# Reading a minibinder interface, one substitution at a time

Target, a YCII-related domain-containing protein from an unclassified Caulobacter: MKYILMMQYPAAGGDVPSMDQWPQAAVQAHMEHLRLFREEFTTSGEMIVTHALAGPDDARFVRARQGAAPEVTDGPFPETKEFLAGYVIVDVDTAERAYYAASRWSEGPGPDGAPLNLPVEVRRIMWASGEDM

Starting minibinder, 84 residues: DKERRFSLFLHFLSLFMLLDEMGEFPNRDEIFSAFREALQSGDDDTAEEVLRYLYDEFKDSSNSDVREAVQSLLDKFLEMRAEQ

The site centers on a largely helical stretch of the target from S18 to R38, together with A12, F83 and the segment from G55 to D58. The binder meets it mainly with helices 1 and 2. All structures and binding effects here are computed rather than measured, and they may be mistaken.

Each design makes one substitution in the binder and is compared with the baseline, which is the best design so far.

## Design 1: E to D at position 21

What happens when this acidic side chain in helix 1 loses one carbon?

Prediction: The design ranks better and becomes the baseline. Both E21 and D21 form a salt bridge with target R38, so the gain may come from adjustments nearby. Binder L13 picks up target M19, M17 shifts from target M31 to L34, and R28 gains a hydrogen bond to target Q28, although F32 loses target V27.

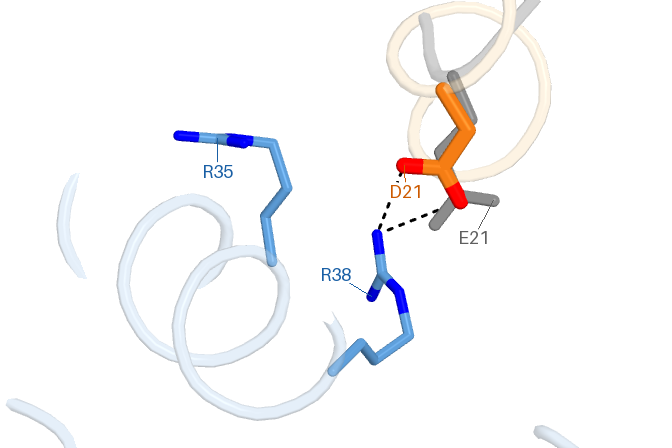
E to D at position 21 near target R35 and R38, with the old side chain gray, the new one orange and target residues blue. Only one of the repeated predictions is pictured each time, with dashes for its possible hydrogen bonds; only those that persist from model to model count as bonds in the text.

## Design 2: R to Y at position 36

How does an aromatic ring compare with a flexible, charged side chain in helix 2?

Prediction: Tyrosine is predicted to boost binding and is carried forward. R36 hydrogen-bonds to the backbone of target W22 and rests against Q24. Y36 does both, and also packs on target D20 and bonds to its backbone, a bond that binder Q40 gives up. A rigid ring tipped with a hydroxyl seems to suit this exposed backbone.

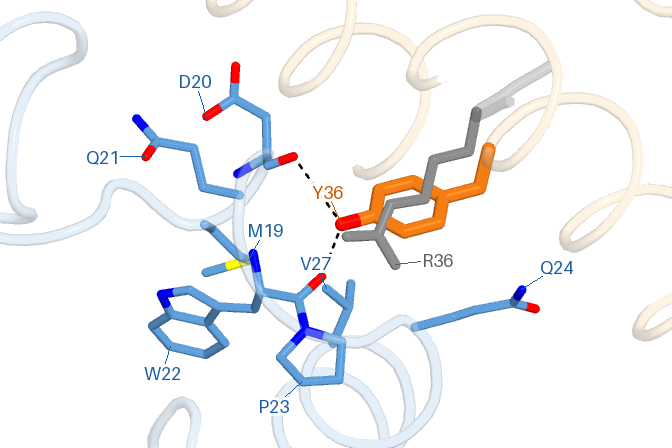
R to Y at position 36, with target M19 through Q24 and V27.

## Design 3: Y to N at position 36

Can a small polar side chain do the same job?

Prediction: The calculation disfavors asparagine, so Y36 stays. N36 still touches target Q24 but makes neither backbone hydrogen bond and leaves D20. Its amide can form such bonds, but is probably too short to reach.

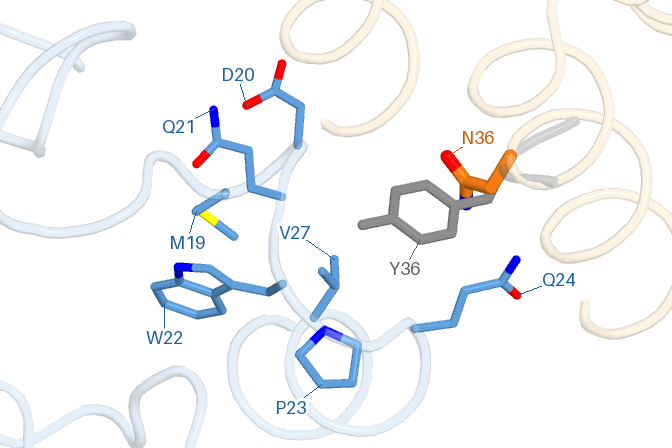
Y to N at position 36, with target M19 through Q24 and V27.

## Design 4: F to G at position 9

What follows from removing a side chain in helix 1?

Prediction: This design ranks worse and is dropped. F9 lies against target M19, D20 and V27, while G9 has no lasting contact. Neighbors gain a few contacts, apparently too little to replace the ring. Glycine also tends to destabilize helices.

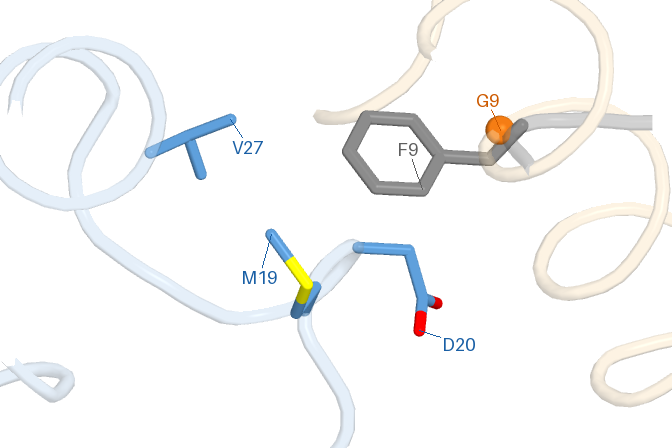
F to G at position 9, with target M19, D20 and V27.

## Design 5: F to W at position 6

How does a larger ring fare one turn earlier?

Prediction: The result is a poorer predicted binder, and F6 remains. Both rings touch target S18, M19, D20 and F83, but tryptophan trades target A11 and A12 for the target's Y9. Binder L13 also loses target V27. The space may fit the smaller ring more closely.

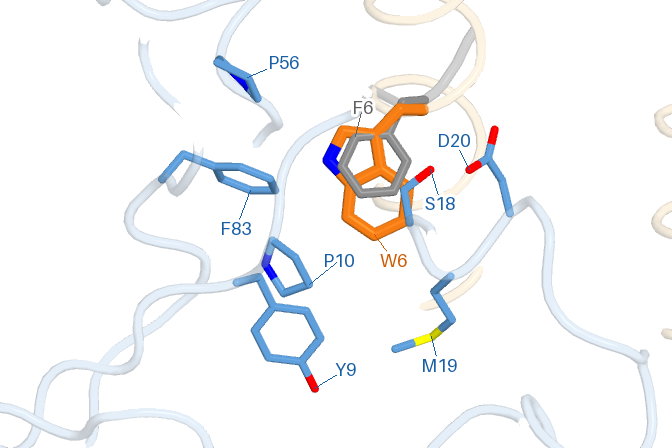
F to W at position 6, with target Y9, S18, M19, D20 and F83.

## Design 6: L to Y at position 39

What does a longer, partly polar side chain do here in helix 2?

Prediction: The calculation favors it, and Y39 joins D21 and Y36 in the baseline. L39 has no consistent contact with the target, whereas Y39 packs against target D20 and hydrogen-bonds to it. Binder Y36 also gains target V27 and a bond to the M19 backbone, and Q40 bonds to the W22 backbone. The added reach likely lets an idle position strengthen this network.

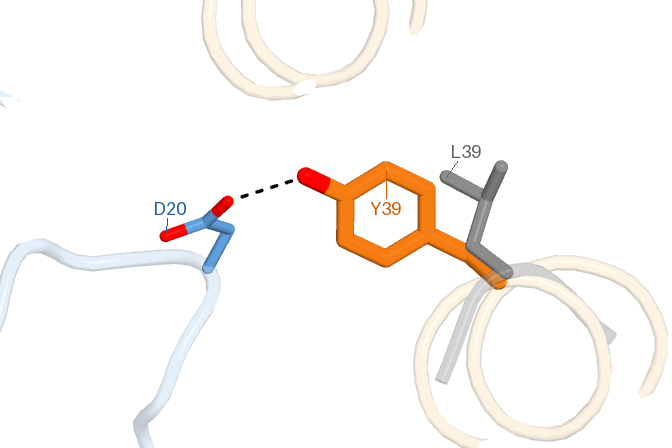
L to Y at position 39, with target D20.

## Design 7: S to T at position 14

Does an extra methyl group matter in helix 1?

Prediction: The ranking is about the same, so the baseline keeps S14. Serine and threonine both only graze target A52, which probably leaves the methyl group little to act on.

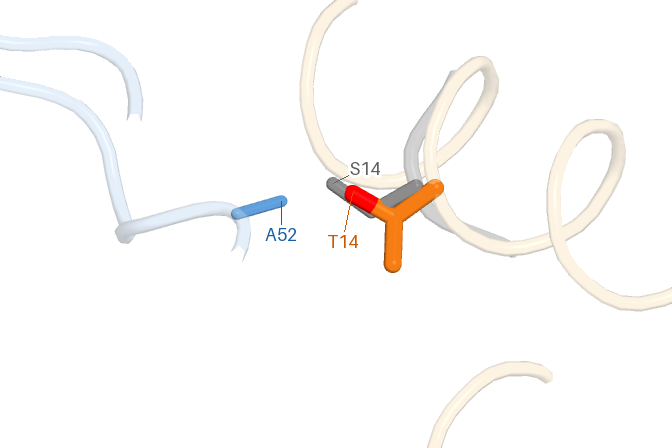
S to T at position 14, with target A52.

## Design 8: F to W at position 32

What is the effect of enlarging this ring in helix 2?

Prediction: Tryptophan is predicted to diminish binding and is not kept. F32 spans target Q24, V27, Q28 and M31. W32 adds a hydrogen bond to Q24 but leaves M31, and binder R28 loses its bond to target Q28. The new bond apparently cannot make up for the altered fit.

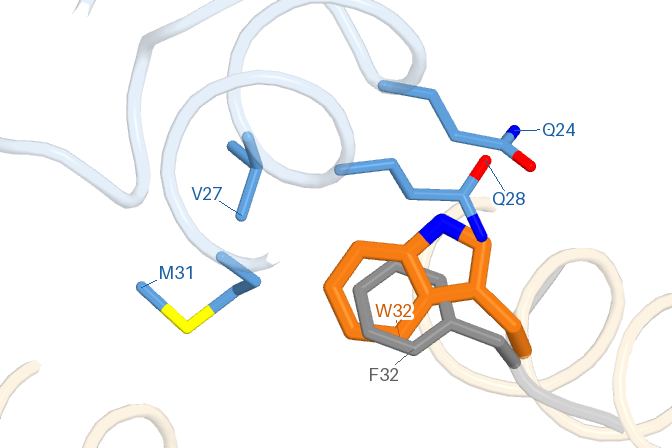
F to W at position 32, with target Q24, V27, Q28 and M31.

## Design 9: Y to L at position 36

How does a purely hydrophobic side chain perform here?

Prediction: Leucine ranks worse, leaving Y36 in place. L36 keeps the packing on target Q24 and V27 but cannot hydrogen-bond to the backbone of M19, D20 and W22. Binder Y39 loses its bond to target D20 too. Taken with asparagine, this suggests the position needs both reach and a polar tip.

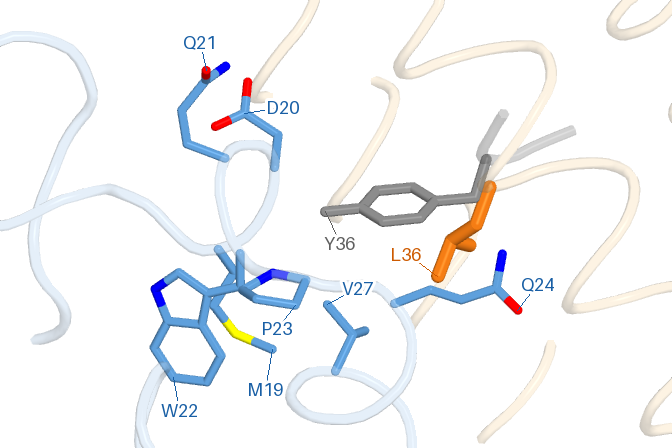
Y to L at position 36, with target M19 through Q24 and V27.

## Design 10: E to M at position 3

What comes of removing a negative charge near the start of helix 1?

Prediction: The calculation shows no real preference, and E3 stays. E3 sits near the like-charged target D57, while M3 packs on P56 and D57. That looks helpful, but binder F6 loses target A12, and the changes may cancel.

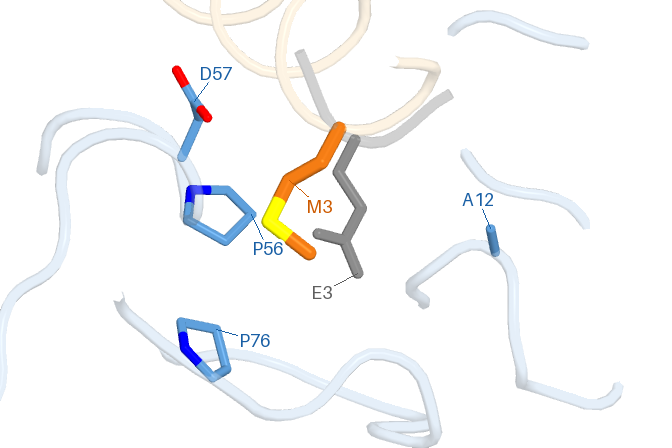
E to M at position 3, with target A12, P56, D57 and P76.

## Design 11: K to L at position 2

Does swapping charge for a hydrophobic group next door make a difference?

Prediction: Predicted binding is essentially unchanged, so K2 is retained. Lysine brushes target A12, and leucine brushes A12 and G13. The position seems too peripheral for this swap to count.

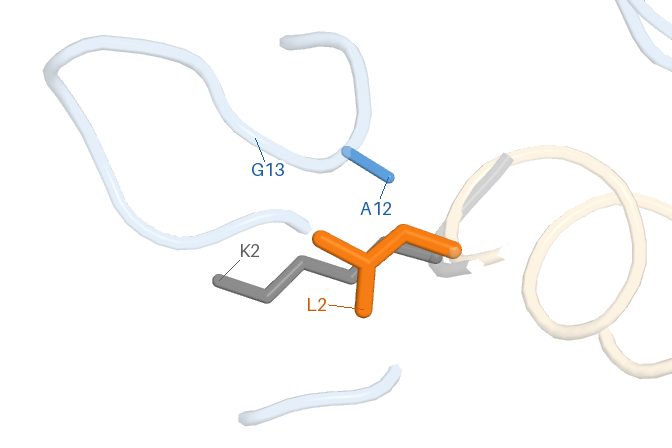
K to L at position 2, with target A12 and G13.

## Design 12: F to H at position 9

How does a smaller, polar ring compare with phenylalanine?

Prediction: The design ranks far worse and is discarded. H9 keeps target M19 and D20 but loses V27. Binder F32 also leaves V27, and Y36 loses its contacts with target D20. These losses alone do not explain so large a drop; a polar ring may be costly to bury beside M19.

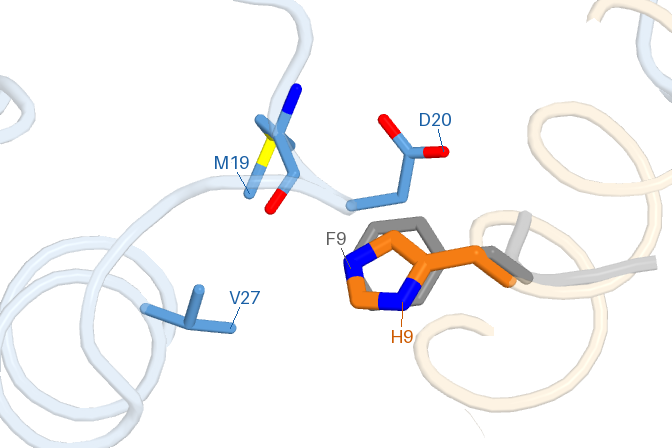
F to H at position 9, with target M19, D20 and V27.

## Design 13: E to Q at position 3

What if the side chain keeps its size but loses its charge?

Prediction: It ranks level with the baseline, which keeps E3. Q3 avoids the like-charge pairing with target D57 and only skims A12, D57 and P78. Since two neutral replacements change little, that repulsion is probably weak.

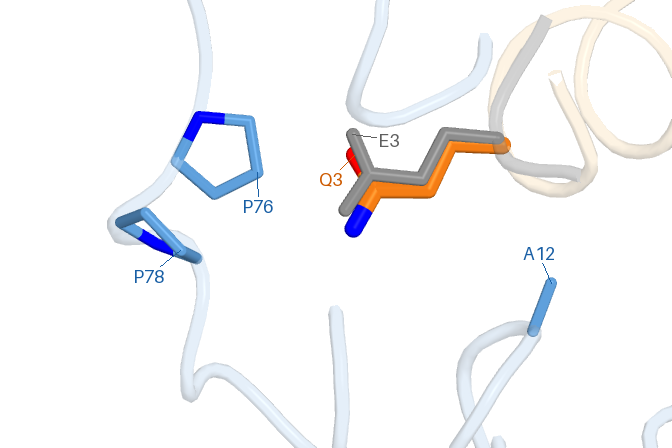
E to Q at position 3, with target A12, P76 and P78.

## Design 14: F to L at position 32

How does a smaller hydrophobic side chain fare in place of this ring?

Prediction: This is a poorer predicted binder, so F32 stays. L32 keeps only target Q28, giving up Q24, V27 and M31. Binder R28 loses its hydrogen bond to Q28, and Y36 loses two backbone bonds. With both larger and smaller replacements disfavored, phenylalanine appears to match this surface in shape.

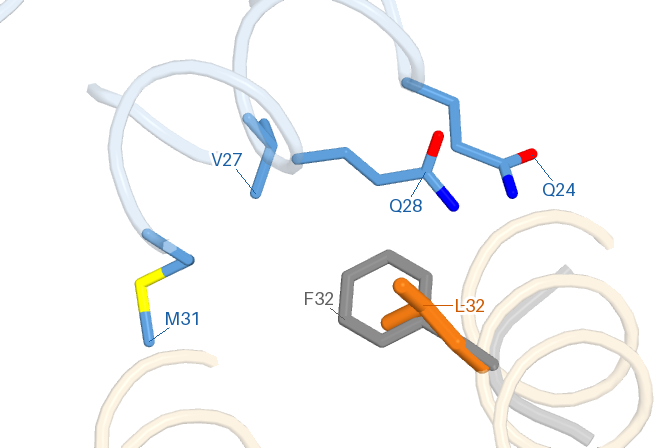
F to L at position 32, with target Q24, V27, Q28 and M31.

## Design 15: F to L at position 9

What does the same substitution do in helix 1?

Prediction: It is predicted to diminish binding and is set aside. L9 touches target D20 but no longer M19 or V27. Leucine is hydrophobic and suits a helix, so what it lacks is probably the broad face of the ring.

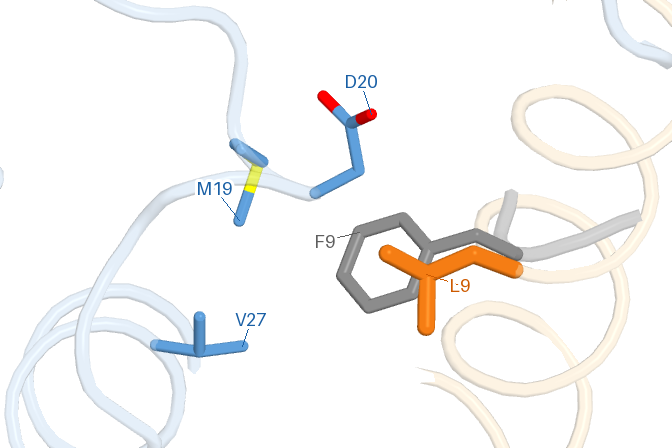
F to L at position 9, with target M19, D20 and V27.

## Design 16: L to P at position 13

What happens with proline in the middle of helix 1?

Prediction: The calculation strongly disfavors it, and L13 remains. P13 touches target M31 just as leucine does, but other contacts shift: binder R4 stops packing on target D57, F9 leaves V27, and Y36 loses a bond to the D20 backbone. Proline lacks the backbone NH that a helix relies on, so distortion is the likely cause.

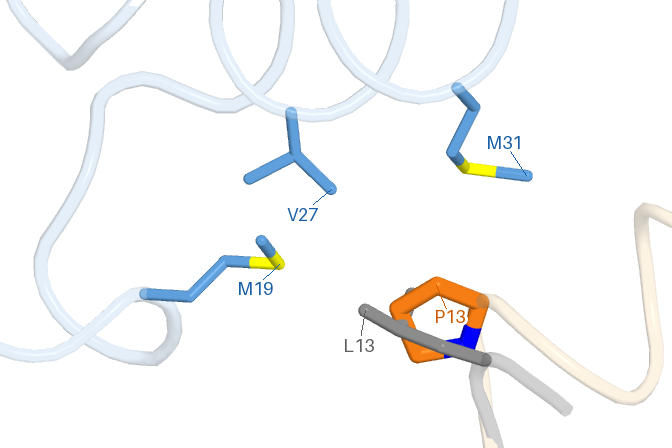
L to P at position 13, with target M19, V27 and M31.

## Design 17: K to R at position 76

Does the choice of positive side chain matter in helix 4?

Prediction: The two rank about equally, and K76 is kept. Lysine forms salt bridges with target D57 and D58, while arginine pairs only with D58. Binder R4 also loses its bridge to D57. Such flexible charge pairs may each contribute little.

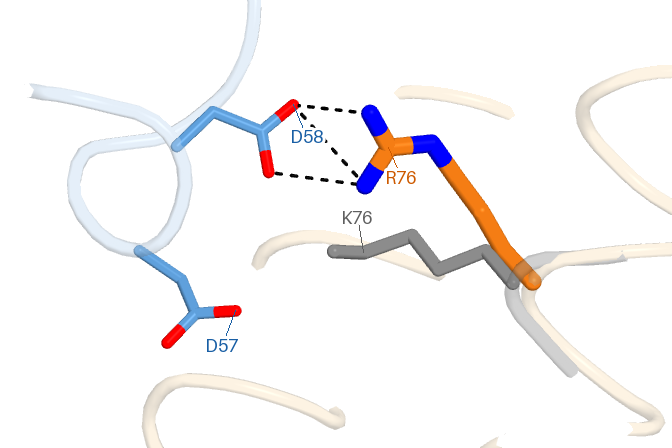
K to R at position 76, with target D57 and D58.

## Design 18: L to I at position 10

What is the effect of moving a side chain's branch point in helix 1?

Prediction: There is no clear change, so the baseline retains L10. Leucine rests on target F83, whereas isoleucine rests on G55, and binder S7 and H11 gain contacts with target G55 and A54. One set of contacts seems to stand in for the other.

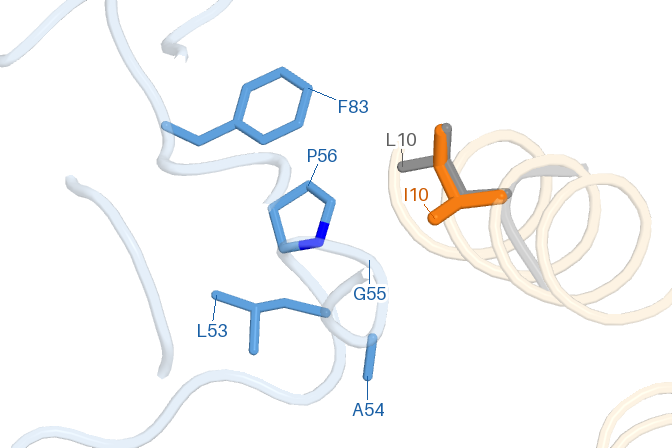
L to I at position 10, with target A54, G55 and F83.

## Design 19: F to Y at position 9

What does adding a hydroxyl to this ring do?

Prediction: The design ranks about the same, and F9 stays. Y9 of the binder keeps target M19 and D20 but loses V27, while Y36 trades its backbone bonds to target M19 and D20 for one to Q24. Histidine loses similar contacts and fares far worse, so the six-carbon ring itself probably matters more than reaching V27.

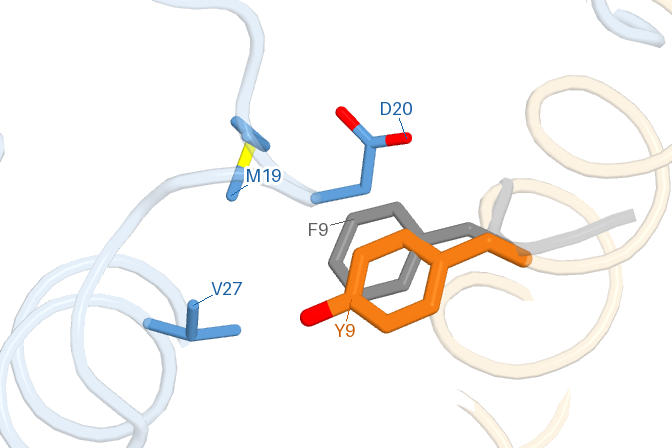
F to Y at position 9, with target M19, D20 and V27.

## What this target wants from a binder

The best overall is design 6, which carries E to D at position 21, R to Y at position 36 and L to Y at position 39. It ranks far better than the start, and its interface is predicted with confidence.

Final sequence: DKERRFSLFLHFLSLFMLLDDMGEFPNRDEIFSAFYEAYQSGDDDTAEEVLRYLYDEFKDSSNSDVREAVQSLLDKFLEMRAEQ

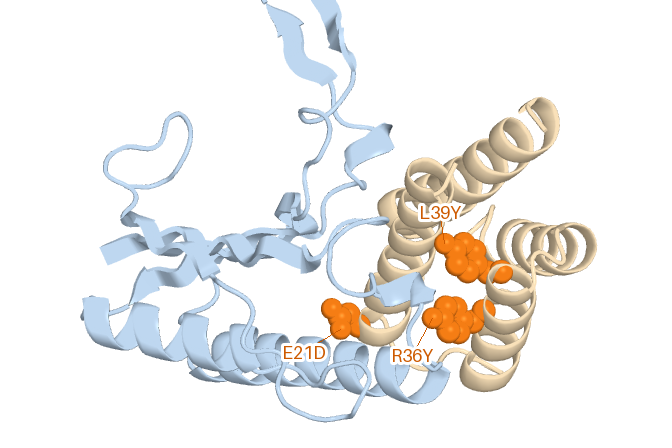
The final complex, with the target pale blue, the binder pale orange and side chains that differ from the start as orange spheres.

The predictions favor an aromatic cluster along target M19 to M31. Binder positions 6 and 32 do best with phenylalanine among the residues tried, and position 9 accepts phenylalanine or tyrosine. Tyrosine is favored at 36, where it reaches the target backbone, and at 39, where it engages target D20. At position 21, aspartate is preferred to glutamate opposite target R38. The substitutions tried at 2, 3, 10, 14 and 76 make little predicted difference.

The calculations argue against tryptophan at 6 or 32, leucine at 9, 32 or 36, asparagine at 36 and glycine at 9. They weigh most heavily against histidine at 9 and proline at 13.